A lone arginine stands out in this binding site, the only basic residue on a largely helical surface of hydrophobic, acidic and small polar groups. The target is a carrier domain-containing protein from Rhodobacterales, and the binder is a nanobody.

Target sequence: MPENTVSDQAMRAFLRSSVARIAKRPVEEIDDETPIQDYGLTSLEVVILSGSLEDEFGLEIDPALVFEFRTIDLVCERLAGDRG

Starting nanobody: QVQLVETGGGLVQAGGSLRLSCAASGRTSSIYMMAWFRQAPGTEREFVALIFRTGFRLYADSVKGRFVISRDNDKNMAYLQMNSLKSEDTAIYYCGAPLRPRSYPTTIEEVLDYWGQGTQVTVSS

The two are predicted to dock like this:
Amino acid sequence: MPENTVSDQAMRAFLRSSVARIAKRPVEEIDDETPIQDYGLTSLEVVILSGSLEDEFGLEIDPALVFEFRTIDLVCERLAGDRG
Amino acid sequence: QVQLVETGGGLVQAGGSLRLSCAASGRTSSIYMMAWFRQAPGTEREFVALIFRTGFRLYADSVKGRFVISRDNDKNMAYLQMNSLKSEDTAIYYCGAPLRPRSYPTTIEEVLDYWGQGTQVTVSS
């Protein structure tokens, strides 16, 4: 289990890698402030992303949050607020 | 292990309705999502709808507004209410559920490790 230091960087790195993998783009092209779906992810692929995030970090994540917040930056900020 | 059994398929006239059920048994406490797919002869299996245990729902564009997915978490059941059926809805309908993946999936099929045997829906004109 990660300690209270599940870092914002680890979560961002995971999301960038996952978006890159799904979009079939180099990870270096993934920007934290660009809407995730602008990389061509379908709504179903966003659902896959949210499930992967839940599984990797042990969180219970409603996919609606990913659709609502849209970017890696905002998703990570929202999830950091939830961790307290 | 999780086992999934679909029921409720059959023959129906265009414009009609059917309700499909998916009963999950076994170790069901880890099922965070249940999904329906369908496959017509000569085609690839295609996504229809999914529902999370939180209640979040997603539909394929081709069925949005006509199909309603729901679930009963206490009974480990998922349901697909299919209204305004069209001939192109004719297919074998499959219920799928995940094993929690560790392999960084890129497709929904990689997420859904448990599948039922399917139930035939035939829509006549």
């Amino acid at each position: 289990m990660p300690e209270n230091t599940v870092s914002d960087q680890a979560m961002r790195a995971f999301l960038r890698s996952s978006v890159a993998r799904i979009a079939k783009r180099p990870v270096e092209e993934i920007d934290d402030e660009t809407p995730i779906q602008d990389y061509g992810l379908t709504s179903l692929e966003v659902v896959i992303l949210s499930g992967s995030l839940e599984d990797e970090f042990g969180l219970e994540i409603d996919p609606a949050l990913v659709f609502e917040f849209r970017t890696i930056d905002l998703v990570c900020e929202r999830l950091a607020g939830d961790r307290g | 292990q999780v086992q999934l059994v679909e029921t409720g398929g059959g023959l129906v006239q265009a414009g009609g309705s059917l309700r499909l059920s998916c009963a999950a048994s076994g170790r069901t406490s880890s099922i965070y999502m249940m999904a329906w797919f369908r496959q017509a002869p000569g085609t690839e299996r295609e996504f229809v709808a999914l529902i999370f245990r939180t209640g979040f729902r997603l539909y394929a564009d081709s069925v949005k507004g006509r199909f309603v997915i729901s679930r009963d978490n206490d009974k480990n059941m998922a349901y697909l209410q299919m209204n305004s059926l069209k001939s192109e809805d004719t297919a074998i309908y499959y219920c799928g559920a995940p094993l929690r993946p560790r392999s960084y999936p890129t497709t929904i099929e990689e997420v859904l490790d448990y599948w039922g045997q399917g139930t035939q829906v035939t829509v006549s004109s």

All structures and binding changes here come from computation, and none from laboratory measurement. Each design is made from and compared with the parent, the best design so far.

## Design 1: Aspartate at 56

F56D, in CDR2, brings a large predicted loss. The parent's Phe56 lies against target Val47, Pro63, Ala64 and Phe67, whereas the mutant cannot be placed reliably. A short, charged side chain probably suits this nonpolar patch poorly.

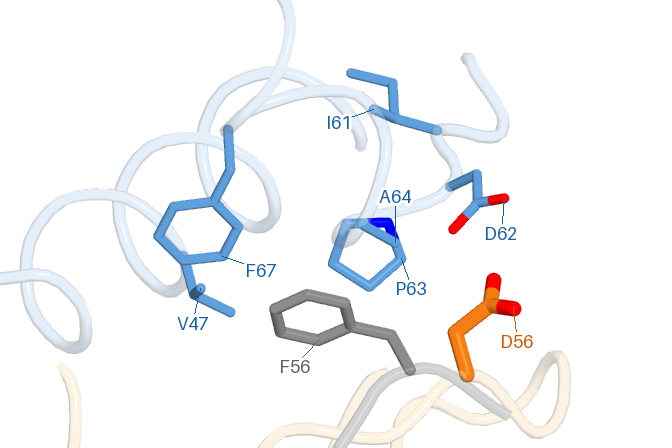
F56D, with the old side chain gray, the new one orange, and target residues including Val47, Pro63 and Phe67 blue. The close-ups each come from a single predicted structure, whose polar contacts are dashed; the discussion ignores those that don't recur across predictions.

## Design 2: Valine at 98

P98V, in CDR3, gives a predicted gain and becomes the parent. Neither residue steadily touches the target, so the effect may come through loop shape. Binder Tyr32 and Thr54 gain hydrogen bonds to target Glu54 and Asp62 respectively, while binder Arg53 loses its salt bridges.

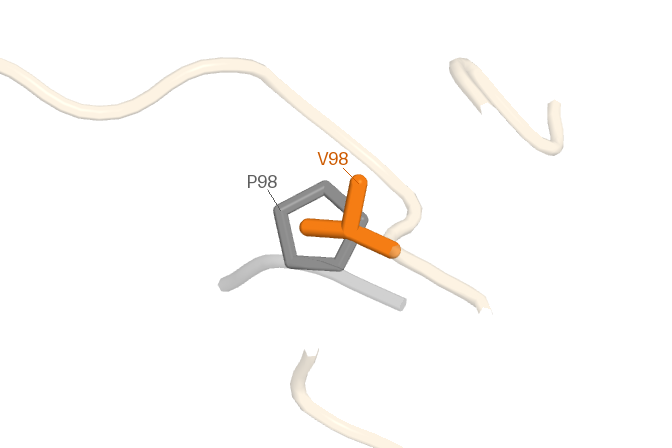
P98V, with no target residue near enough to draw.

## Design 3: Tyrosine at 56

With F56Y, predicted affinity falls sharply. The ring still meets target Pro63, Ala64 and Phe67 but leaves Val47, and binder Thr54 loses its hydrogen bond. Even an added hydroxyl seems to disturb the fit.

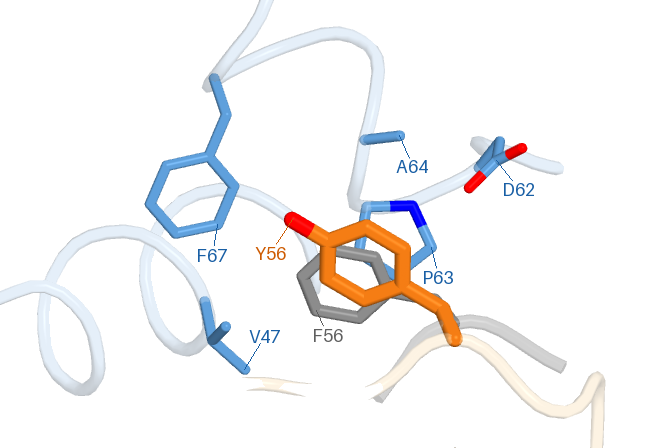
F56Y beside target Val47, Pro63, Ala64 and Phe67.

## Design 4: Glutamate at 101

P101E makes a much poorer predicted binder. This CDR3 proline rests on target Gly51, Glu54 and Asp55, and no dependable complex emerges without it. Glutamate may be repelled by those acids, and may also loosen the loop.

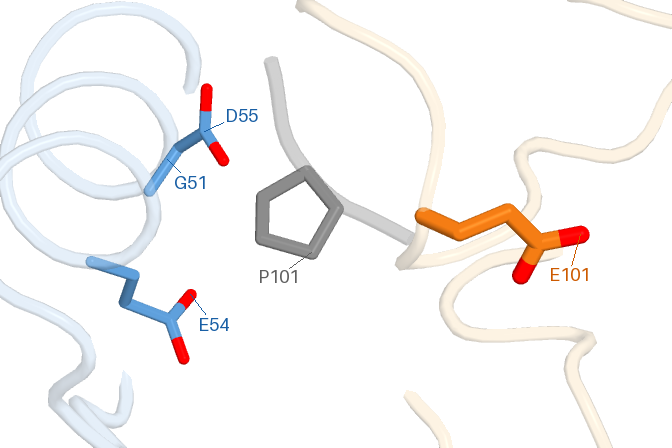
P101E overlaid on the parent's pose, near target Gly51, Glu54 and Asp55.

## Design 5: Positions 32, 102 and 104

Y32H, R102Y and Y104Q together cause a large predicted loss. Binder positions 32 and 102 keep their hydrogen bonds, but Gln104 lacks the tyrosine's contacts with target Phe14, Ser52 and Glu56. Binder Ser103 also stops bonding to target Asp55. This suggests a weakened CDR3 grip, though no mutation is isolated.

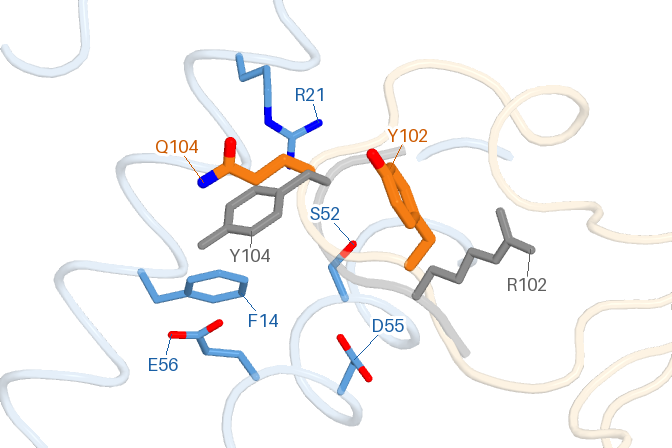
Y104Q and R102Y with target Phe14, Arg21, Ser52, Asp55 and Glu56.

## Design 6: Positions 54, 58 and 103

Combining T54H, L58T and S103R lowers predicted affinity steeply. In the parent, Thr54 bonds to target Asp62, Leu58 covers target Ser43 and Leu44, and Ser103 bonds to target Asp55 and Glu56. The mutant's placement is uncertain, and any of the three could be responsible.

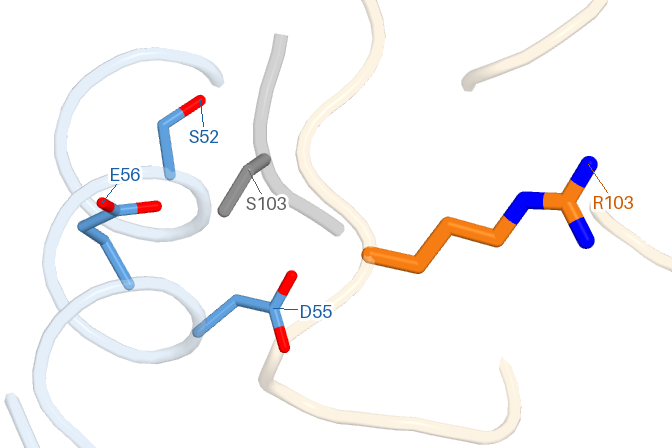
S103R overlaid on the parent's pose, near target Ser52, Asp55 and Glu56.

## Design 7: Valine at 32

Y32V, in CDR1, produces a large predicted loss. Binder Tyr32 leans on target Glu54 and hydrogen-bonds to it, while the mutant finds no convincing binding mode. A small, branched side chain probably cannot fill the ring's space.

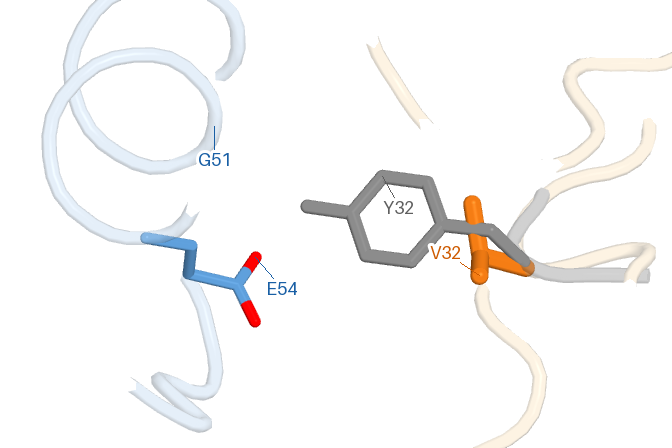
Y32V overlaid on the parent's pose, near target Gly51 and Glu54.

## Design 8: Alanine at 108

The I108A mutant is a poorer predicted binder. The CDR3 isoleucine touches target Leu44, but alanine makes no steady contact, presumably leaving that hydrophobic side chain less well buried.

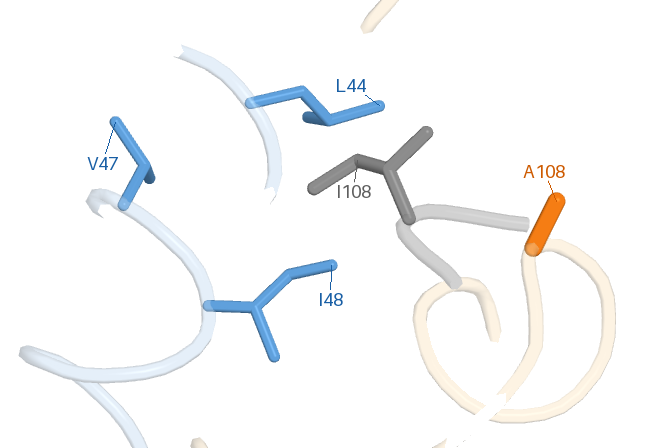
I108A beside target Leu44, Val47 and Ile48.

## Design 9: Positions 50, 104 and 111

Predicted affinity falls with L50A, Y104H and V111E. Binder Ala50 gives up light contact with target Leu44 and Val47, and His104 retains only a backbone hydrogen bond to target Arg21. Binder Glu111 brings a charge beside target Ile48. Each change could plausibly contribute.

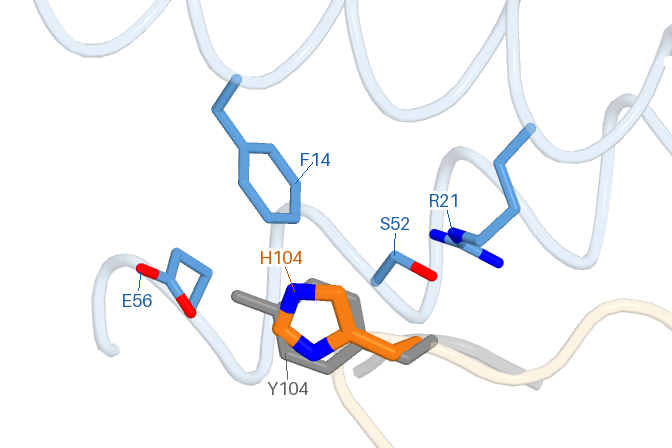
Y104H with target Phe14, Arg21, Ser52 and Glu56.

## Design 10: Lysine at 58

L58K yields a far poorer predicted binder. The leucine sits against target Ser43 and Leu44, and the lysine variant has no trustworthy pose. The cost of burying a charge there is a likely reason.

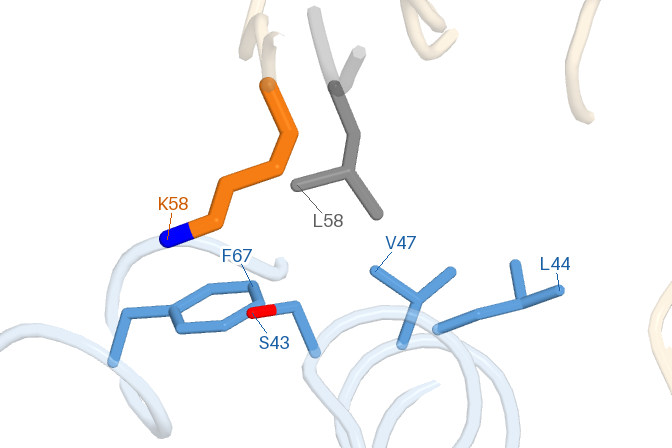
L58K near target Ser43, Leu44, Val47 and Phe67.

## Design 11: Positions 52, 54 and 104

F52L, T54N and Y104R deliver a predicted gain, and all three pass into the parent. Binder Leu52 preserves contact with target Val47 and Pro63, while Asn54 only grazes target Asp62. Binder Arg104 lies against target Arg21 despite their like charges.

Elsewhere, binder Leu50 and Val111 settle onto target Val47 and Ile48 respectively. That packing may outweigh the lost hydrogen bonds, including the one from binder Tyr32, but no single mutation can take the credit.

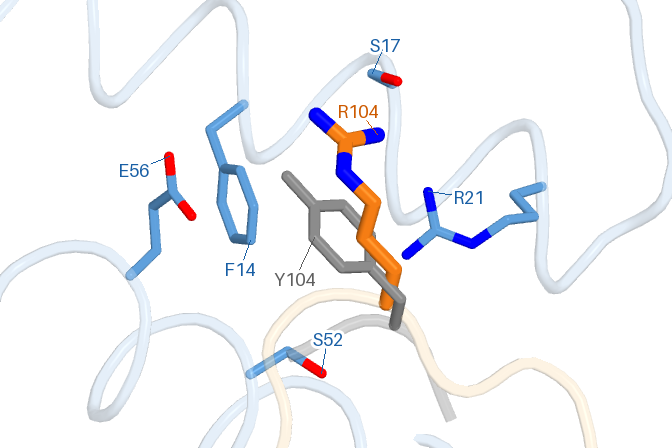
Y104R with target Phe14, Arg21, Ser52 and Glu56.

## Design 12: Phenylalanine at 112

L112F makes a better predicted binder and is carried forward. Neither side chain has a steady target contact, yet binder Arg104 now reaches target Phe14 and forms a salt bridge with target Glu56, while binder Pro105 leaves target Ile48. The larger ring may reposition CDR3 from within.

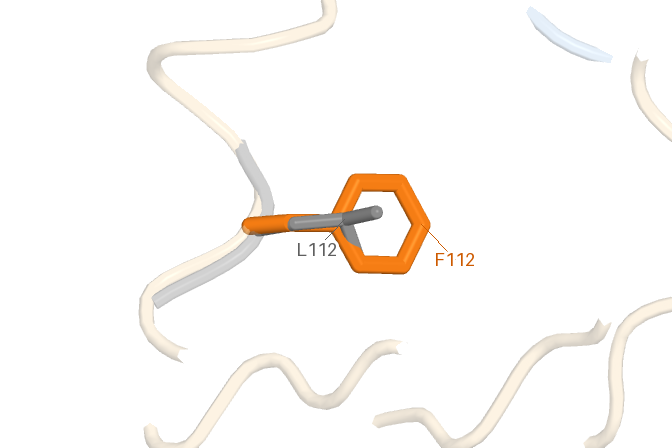
L112F, with no target residue within drawing range.

## Design 13: Positions 52, 54 and 56

A large predicted loss follows L52M, N54Y and F56D. Binder Met52 loses target Val47, and Tyr54 merely brushes target Glu54 and Glu60. Binder Asp56 trades the nonpolar patch for a position near the like charge of target Asp62. Given design 1, F56D is probably enough to explain the result.

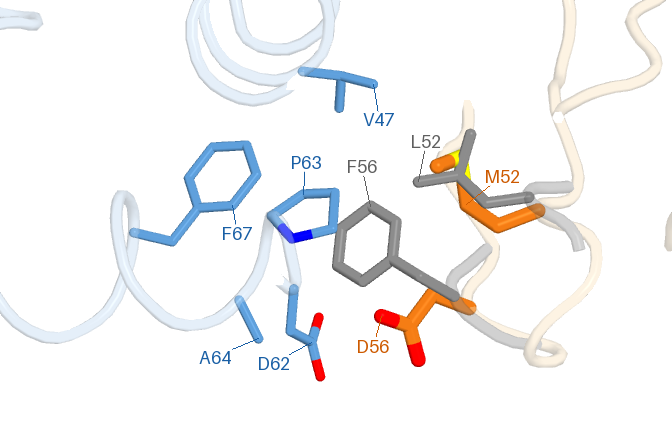
F56D and L52M near target Val47, Asp62, Pro63 and Phe67.

## Design 14: Positions 102, 103 and 105

With R102Y, S103G and P105A, predicted affinity falls far below the parent's. Binder positions 102 and 103 keep their backbone hydrogen bonds, but Gly103 loses the serine's packing against target Phe14, Asp55 and Glu56. Binder Ala105 lacks the backbone bond to target Arg21. Thinner packing and a more flexible loop may both matter.

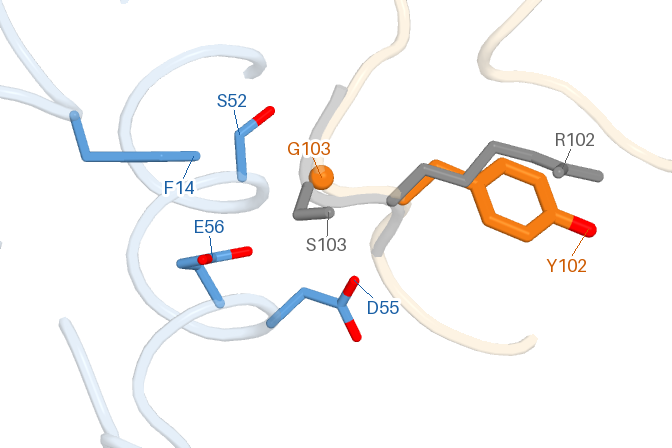
S103G and R102Y with target Phe14, Ser52, Asp55 and Glu56.

## Design 15: Leucine at 104

R104L results in a predicted loss. Arginine spans target Phe14 and Arg21 and pairs with Glu56, whereas leucine only skims Arg21. Neighbouring binder Ser103 loses contacts too. The position appears to reward reach combined with a polar tip.

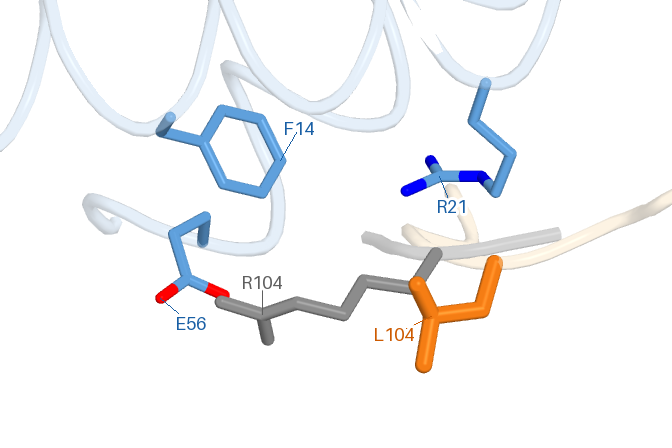
R104L beside target Phe14, Arg21 and Glu56.

## Design 16: Asparagine at 52

L52N lowers predicted affinity. Leucine's packing against target Val47 and Pro63 dwindles to a faint touch on Pro63. A short polar amide is probably a poor cover for this surface.

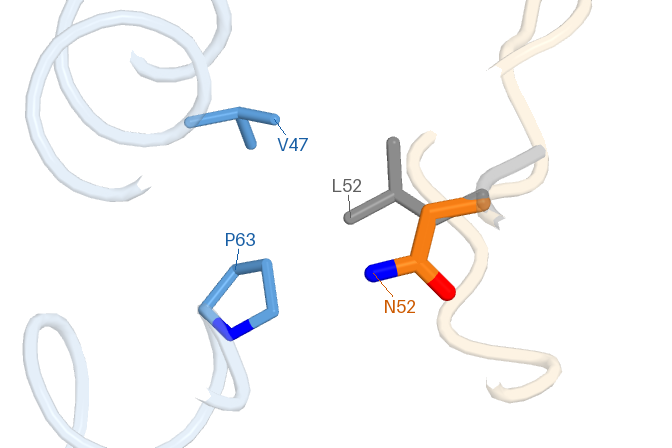
L52N beside target Val47 and Pro63.

## Design 17: Arginine at 52

L52R leaves predicted affinity about unchanged, and the parent keeps leucine. Arginine loses target Val47 but retains Pro63, adding a salt bridge to target Glu54 and a hydrogen bond to the backbone of target Ile61. Binder Tyr32 also regains its bond to Glu54. These polar contacts seem to offset the lost packing.

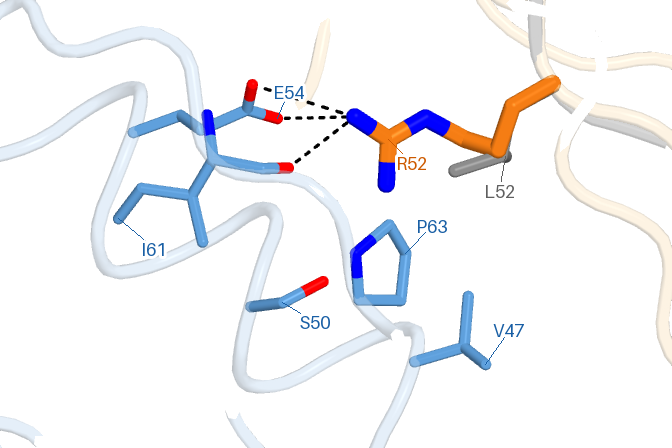
L52R with target Val47, Glu54, Ile61 and Pro63.

## Design 18: Isoleucine at 32

Y32I gives a much poorer predicted binder. The parent's tyrosine only brushes target Val47, Ser50, Gly51 and Glu54. Isoleucine makes no steady contact, and binder Arg104 loses target Arg21. Such light contacts hardly explain so large an effect, so the ring may also support the binding loops.

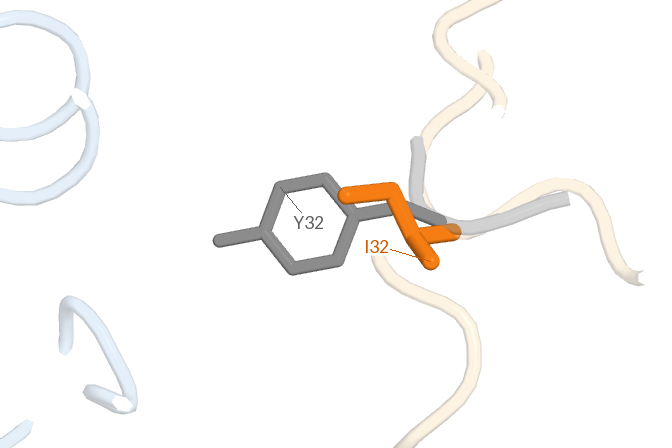
Y32I with the parent overlaid on the new pose and no target residue near enough to draw.

## Design 19: Positions 56, 104 and 105

F56S, R104F and P105G add up to a large predicted loss. Binder Ser56 exchanges the whole nonpolar patch for a hydrogen bond to target Asp62. Binder Phe104 meets target Ile48 instead of Phe14 and Glu56, and Gly105 loses its backbone bond to target Arg21, although Phe104 makes one. With both loops altered, the causes cannot be separated.

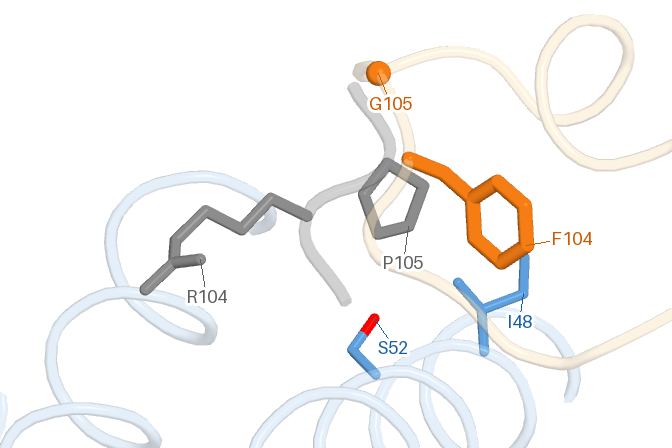
R104F and P105G near target Ile48 and Ser52, with the parent overlaid on the new pose.

## What the target favors

Design 12 is the best overall, carrying F52L, T54N, P98V, Y104R and L112F. It is a far better predicted binder than the starting nanobody, and its interface is modelled with confidence.

Final sequence: QVQLVETGGGLVQAGGSLRLSCAASGRTSSIYMMAWFRQAPGTEREFVALILRNGFRLYADSVKGRFVISRDNDKNMAYLQMNSLKSEDTAIYYCGAVLRPRSRPTTIEEVFDYWGQGTQVTVSS

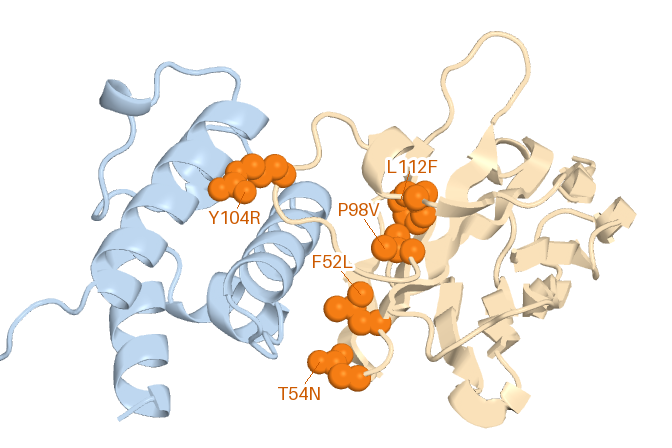
The final complex, with the target pale blue, the binder pale orange and the mutated side chains as orange spheres.

The predictions favor hydrophobic cover for the target's nonpolar surface: phenylalanine at binder position 56 over target Val47, Pro63, Ala64 and Phe67, with binder Leu58 and Ile108 around target Leu44. Binder position 52 is more tolerant, accepting leucine or an arginine long enough to reach polar partners.

Along the charged part of the site, they favor binder Pro101 and, on evidence from combined mutations only, Ser103 and Pro105. Binder position 104 suits a long side chain with a polar tip, such as arginine, that reaches target Phe14, Arg21 and Glu56. Binder Tyr32, Val98 and Phe112 are preferred despite little or no direct contact, perhaps because they shape the loops.

The binder changes to avoid, by these predictions, are polar groups at 56, lysine at 58, an acid at 101, branched aliphatic residues at 32, and short side chains that surrender contact at 52, 104 or 108.